Nanobody mutations against a LamG domain-containing protein

Target, a LamG domain-containing protein from a Desulfobacterales bacterium: MRLRRHPPLRSPFPKPLKQPLLHPALYDPSCVLALLSQRDNKWYDFSGNDNHGALNNAVFTSKGRFGPAIYFDGNDYIVQISHHASLIPVNISYEFWIYPINLGTGGQDIFAKRNDSNVGSILIDVPDQDDIYHFFYVDGSWYNVRIPYENNVWQHIVGSYDGETIKVYRNGASPSTNTSPTGDLNTETTDLYIGGDSRSAGGLNFNGFLDSFFLYNRALTFEEVKRNYALGQII

Starting nanobody, numbered sequentially along its chain: QVQLQESGGGLVQAGGSLRLSCAVSGITVSTAISYWYRQAPGKQRELVAIIRPSGSTYYADSAKGRFTISRDNTKNTVYLQMDNLKPEDTAVYYCNAYHNPVRYWGQGTQVTVSS

This is the structural model for those sequences.
């Protein structure tokens, strides 16, 4: 028998009368990773692919965008997902809400799937002060798109690659793009790291919160990105 | 093979100066973003300074006005000049280079500032 959380305490203030709409990823057969809440002491994968996130010191907080979120301390708090073939699609999207506390203080890794020889599929980091870099490994090279960020604000991020174009969206706006890569996203078998990189130790990891992390084995359309952002604004 | 080798650490009295060096091989420092970090016992590693390919620099508040990062492209070496040292500056200092999208770390050099 599993221990379960206490039911929500009745508040003297009314709760919102309607449930938030369930995120469309939960009904999308292309969704291969859906990290929403804690279950069994993991960031639980609700996609049905069993790609659960092991918590390496990272902790849940009630201060998330949509309730529970995961906190990263900028030091050794990371989430590790063991490699699985579903995590190396040749066309991909990722989607999450991010609340950075101190991005731009030098050399912060947010999300990484790459090996010790710097071969991988996806890397998101902040090497300098002004932009987040979204890297995709295609045909032996890393290609990137840069987007701005704002500390201490929840922001919606979607990155995608469709075999020809990298697109990165912030808050449902028109994407930043890179059309230089051509071909399939590289299929590397290293583990997936969130909040850091497998090779990072202290001081180079993400400090802040992540909520509602999804991977898809296709490129989302701009209309889908706008829809998902709008749903997150209502909740 | 890329290597970063720090040197120039040691013991110094408060108010004194040290110059740290980071000799780099295997990549060209003029095309990398170069960093100095430090980590005191029991504390998180923290950024001290950045020098960019353009030559522009950044300093953490704790270092501003006292420390100077610089680069010698002919020696492929990054420096941290630390002046008016305080006991609070005691730490292991690490060189780091970002040659897009790869990071390289040095082994660190100990700086100890006595009062």

All structures and changes in binding below come from computation, not measurement.

1. Problem: Binder Y35 packs against target P127 and hydrogen-bonds to its backbone. Binder P101 rests on target L123, F135 and W142, and its backbone hydrogen-bonds to R114. Do Y35->V and P101->W together leave predicted binding better or worse? Solution: Worse, so the parent sequence stays. The mutant has no reliable modelled position on the target, and either mutation could be responsible.

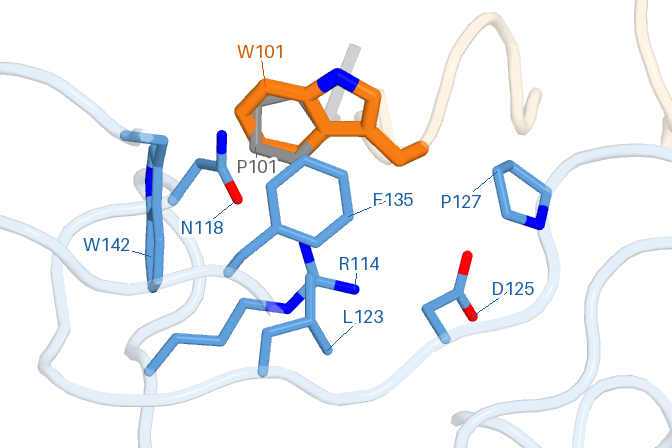
P101->W near target R114, L123, F135 and W142, with the old side chain gray, the new one orange and target residues blue. Each close-up shows one of several predicted models, with close polar atoms joined by dashes; some don't hold up in repeat predictions, and the text doesn't count them.

2. Problem: Binder I33, in CDR1, lies against target D128, while S54, in CDR2, makes no lasting contact. Do I33->R and S54->D push predicted affinity up or down? Solution: Up, and both enter the parent sequence. R33 keeps the packing and adds a salt bridge to D128, while D54 has no steady partner. The new charge pair is the likely reason, although neither mutation is tested alone.

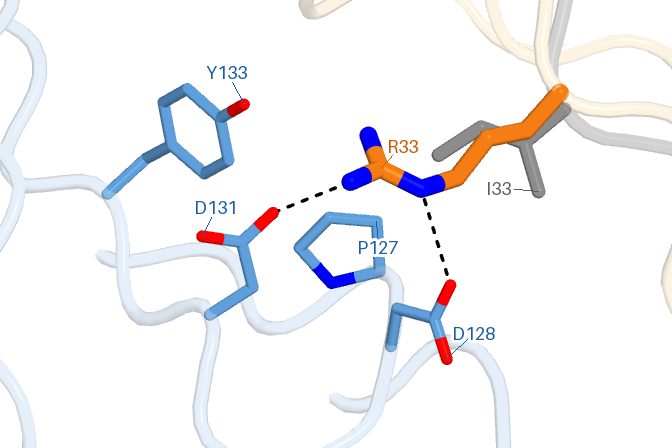
I33->R beside target P127, D128, D131 and Y133.

3. Problem: In the current parent sequence, Y98 of CDR3 hydrogen-bonds to target D125 and leans on P127. Would Y98->I strengthen the modelled grip? Solution: No, it weakens it greatly and is dropped. No dependable binding geometry emerges, but isoleucine lacks both the ring and the hydroxyl, so it presumably cannot replace tyrosine's contacts.

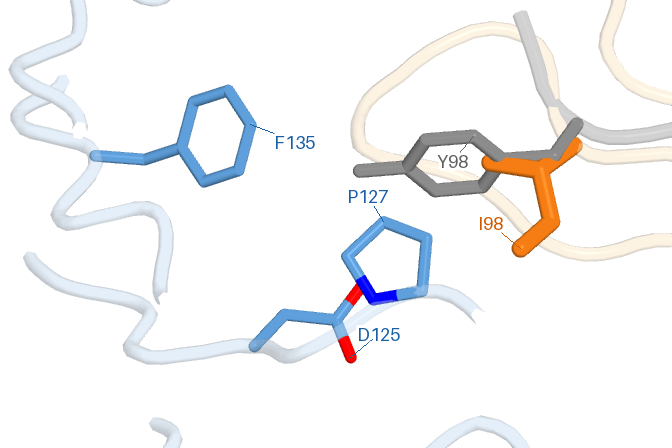
Y98->I with target D125, P127 and F135.

4. Problem: Suppose you could order the R33->Y mutant, which replaces the arginine paired with target D128. Is it expected to bind better or worse than the parent sequence? Solution: Worse; predicted binding drops, and R33 stays. The mutant's contacts are uncertain, but a neutral tyrosine cannot form the salt bridge, which probably explains the loss.

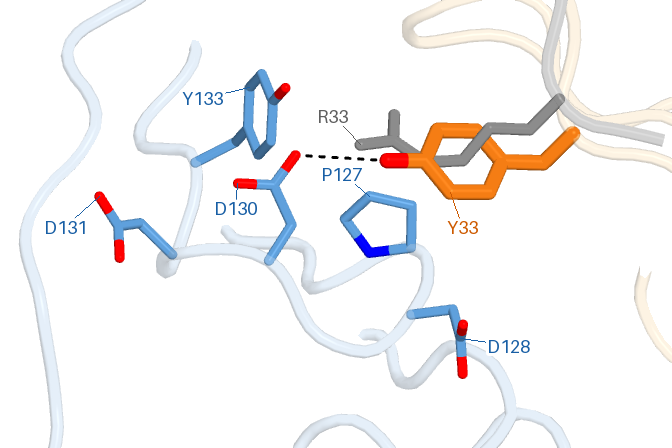
R33->Y among target P127, D128, D130 and Y133.

5. Problem: Binder P101, in CDR3, sits against target F135 and W142, with its backbone hydrogen-bonded to R114. Does P101->R leave computed binding better or worse? Solution: Worse, so proline is kept. R101 retains those contacts and also touches target L123. Binder N100 leaves target F135 and gains a backbone hydrogen bond with N118, while binder R103 gains one to the backbone of target G107. These contacts do not explain the decline; proline's rigidity may help shape the loop.

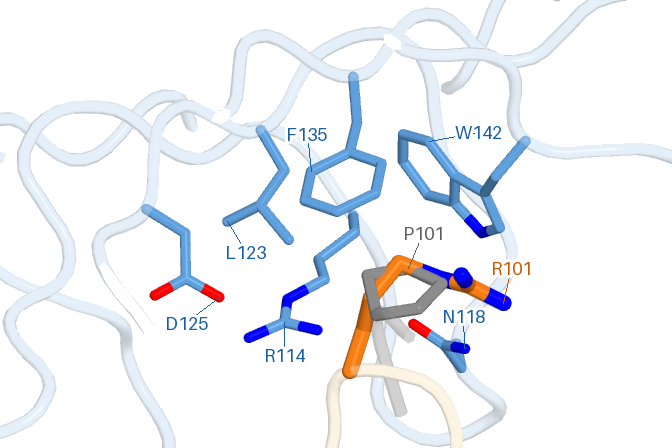
P101->R with target R114, N118, L123, F135 and W142.

6. Problem: Y98->R replaces the binder's contact with target D125 and P127, and P101->W replaces the proline touching target R114, F135 and W142. In your opinion, does the pair move predicted affinity up or down? Solution: Far down, and neither is kept. The mutant cannot be placed with confidence. Arginine could in principle pair with D125, but no benefit is apparent, and the two effects cannot be separated.

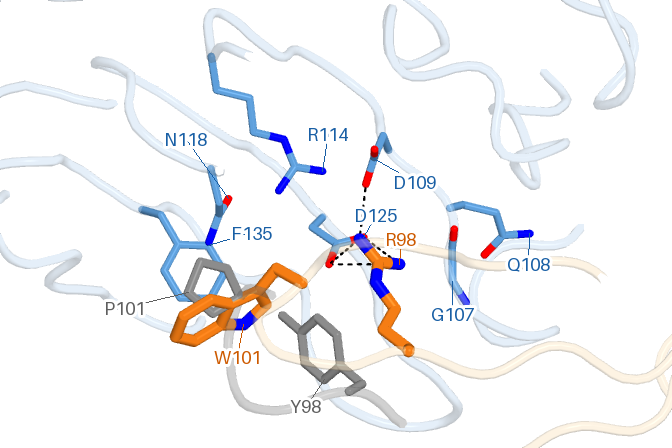
Y98->R and P101->W near target D109, R114, D125 and F135.

7. Problem: Binder R33 pairs with target D128, while binder R103, in CDR3, touches target G107 and forms a salt bridge with D125. Would R33->F with R103->S tighten the predicted hold? Solution: No, it loosens it sharply, and the parent sequence stands. The modelled arrangement is unreliable. Removing positive partners for these aspartates is a plausible cause, though each mutation's share is unknown.

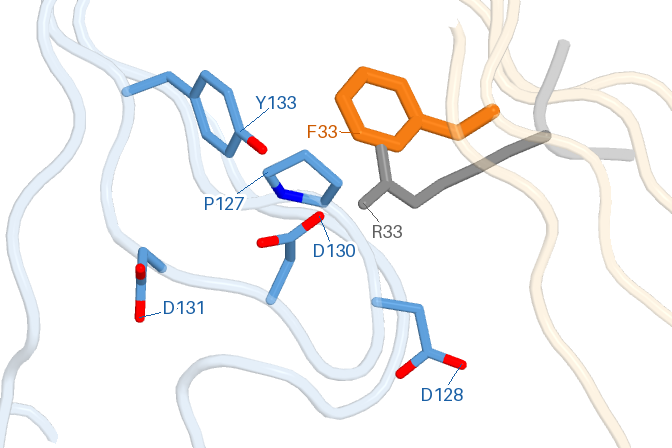
R33->F beside target P127, D128, D130 and Y133.

8. Problem: Binder N100, in CDR3, rests against target F135. If you ordered N100->E, should you expect better or worse binding than from the parent sequence? Solution: Better; predicted binding improves, and E100 is carried forward. It lies against target Y133 and F135, hydrogen-bonds to N144 and forms a salt bridge with R146. The longer side chain probably lets its carboxylate reach polar partners beyond the aromatic rings.

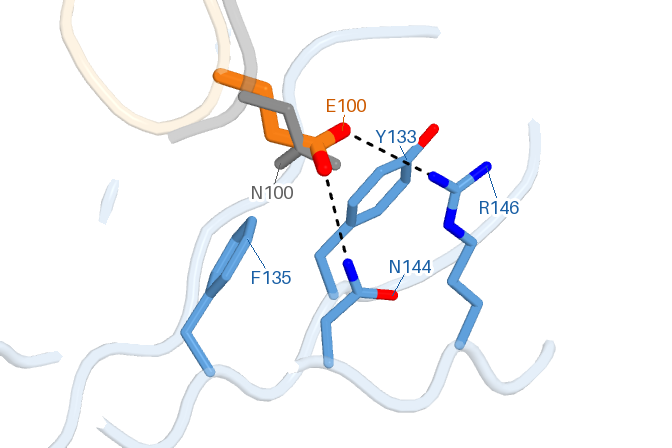
N100->E with target Y133, F135, N144 and R146.

9. Problem: With E100 in place, binder R33 still packs and pairs with target D128. Does R33->Y leave modelled binding better or worse in this background? Solution: Much worse, so R33 remains. Again no trustworthy placement is found, and the gain at position 100 apparently cannot make up for the missing positive charge.

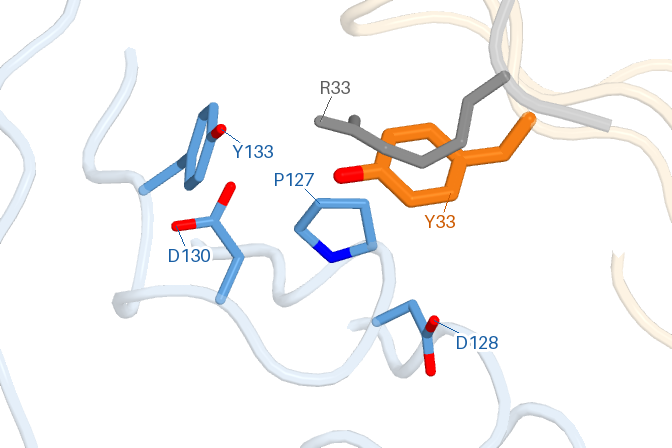
R33->Y near target P127, D128, D130 and Y133.

10. Problem: Binder Y58, in CDR2, lies against target Q129. Does Y58->W send predicted affinity up or down? Solution: Neither direction, it seems, and the parent sequence keeps Y58. Tryptophan touches the same glutamine and finds no new partner, which suggests that the larger ring adds little here.

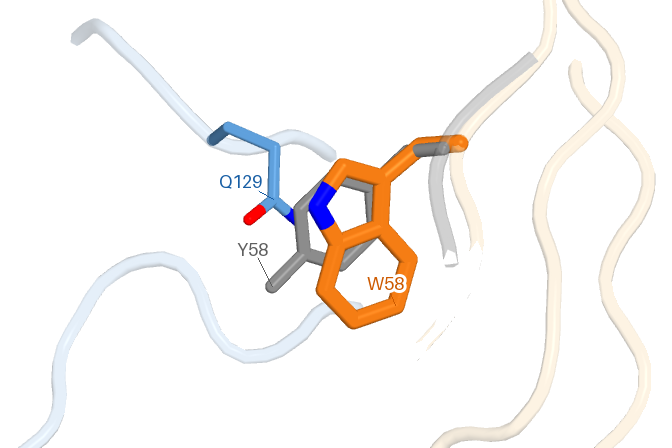
Y58->W next to target Q129.

11. Problem: R33->W puts a broad aromatic side chain in place of the binder's salt bridge to target D128. Would it strengthen the computed grip? Solution: No, it weakens it severely and is set aside. W33 packs against target P127 and D128, and binder R103 gains a hydrogen bond to the backbone of target V126, but the salt bridge is gone. As with the other aromatic replacements, charge seems to matter more than bulk.

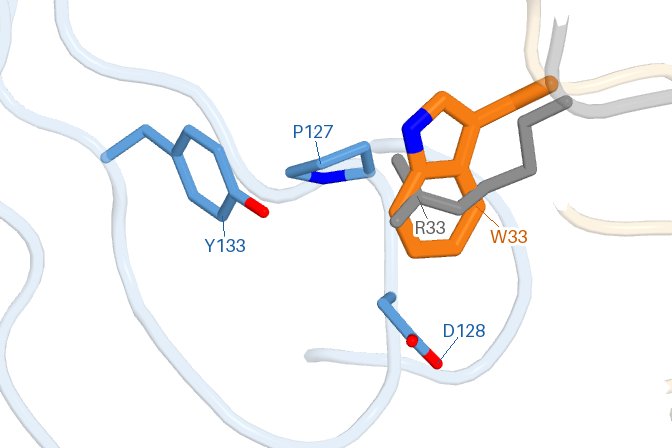
R33->W with target P127, D128 and Y133.

12. Problem: In the current parent sequence, R103 only grazes target G107, P127 and L204. You are weighing an order for R103->H: is it predicted to bind better or worse? Solution: Better, and H103 joins the parent sequence. It settles against target G202 and G203, and its backbone hydrogen-bonds to that of A201. Elsewhere, binder R33 gains a salt bridge to target D130, and binder I50 meets D128. The compact ring may fit the exposed backbone of this glycine-rich loop, though the distant gains could also contribute.

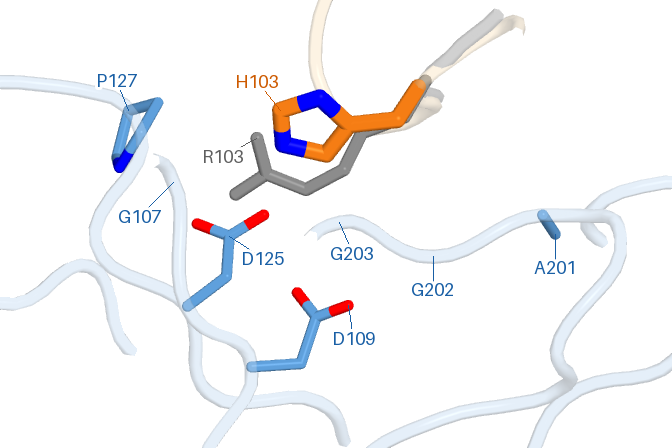
R103->H among target G107, P127, A201, G202 and G203.

13. Problem: H103->L places a branched, nonpolar side chain where the binder meets target A201, G202 and G203. Does it leave predicted binding better or worse? Solution: Worse, so histidine stays. L103 touches target G107 instead, and the backbone bond to A201 disappears. Binder R52 gains packing with target D128, but binder R33 now lies near the like-charged target R146. Losing the loop contacts is the likely cost, perhaps with some added repulsion.

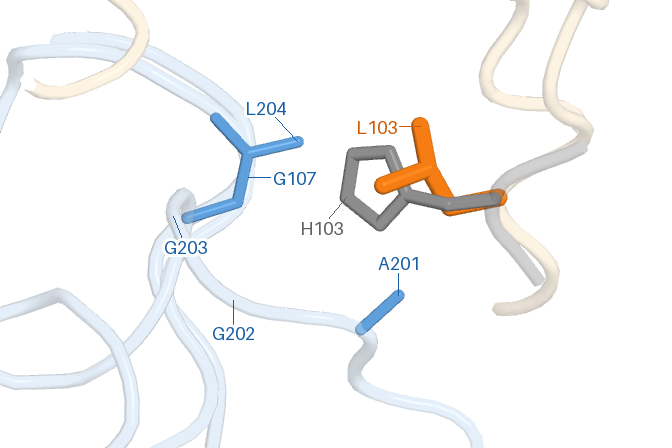
H103->L beside target G107, A201, G202, G203 and L204.

14. Problem: Binder Y98 hydrogen-bonds to target D125 and rests on P127. Y98->F removes only its hydroxyl. Does that push expected affinity up or down? Solution: Steeply down, and Y98 is retained. F98 still touches target P127 and adds F135, but cannot hydrogen-bond to D125. Binder H103 bonds to that aspartate instead, and binder R33 loses its salt bridge to target D130. The hydroxyl appears central, possibly because it also holds neighbouring contacts in register.

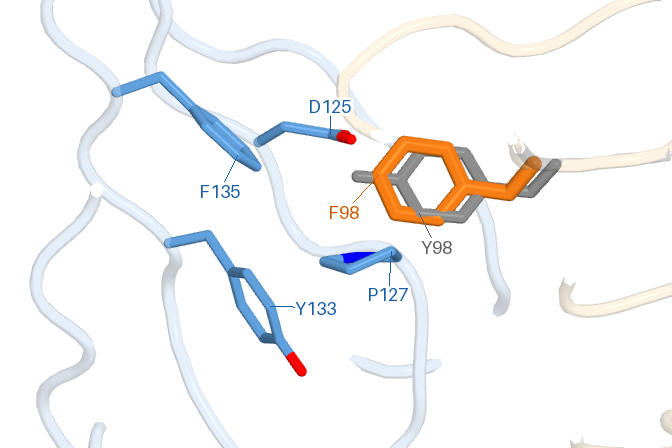
Y98->F with target D125, P127, Y133 and F135.

The best design carries I33->R, S54->D, N100->E and R103->H. It is predicted to bind far better than the starting nanobody, with moderate confidence in the modelled interface.

Final sequence: QVQLQESGGGLVQAGGSLRLSCAVSGITVSTARSYWYRQAPGKQRELVAIIRPDGSTYYADSAKGRFTISRDNTKNTVYLQMDNLKPEDTAVYYCNAYHEPVHYWGQGTQVTVSS

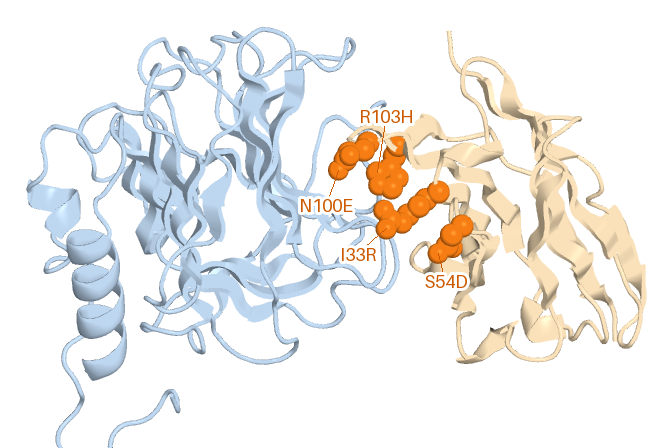
The whole final complex, with the target pale blue, the binder pale orange and side chains that differ from the start as orange spheres.

The predictions favor a binder that complements the target's acidic stretch from D125 to D130. That means arginine at binder position 33, pairing with D128 and D130, and tyrosine at 98, offering a hydroxyl to D125 and a ring to P127. Binder Y35 and R52 support this patch by contacting target P127 and D128 respectively, although neither is mutated alone.

Along the rest of CDR3, the predictions favor glutamate at 100, reaching across target Y133 and F135 to N144; its salt bridge to R146 is not seen in the final model. They favor proline at 101, against target L123, F135 and W142, and histidine at 103, against the target loop from A201 to G203. The binder's framework adds untested contacts, including Y37, R45 and W105 on target L204, while position 58 accepts tyrosine or tryptophan about equally. The choices to avoid, by these predictions, are aromatic residues at 33, loss of the tyrosine hydroxyl at 98, arginine at 101 and leucine at 103.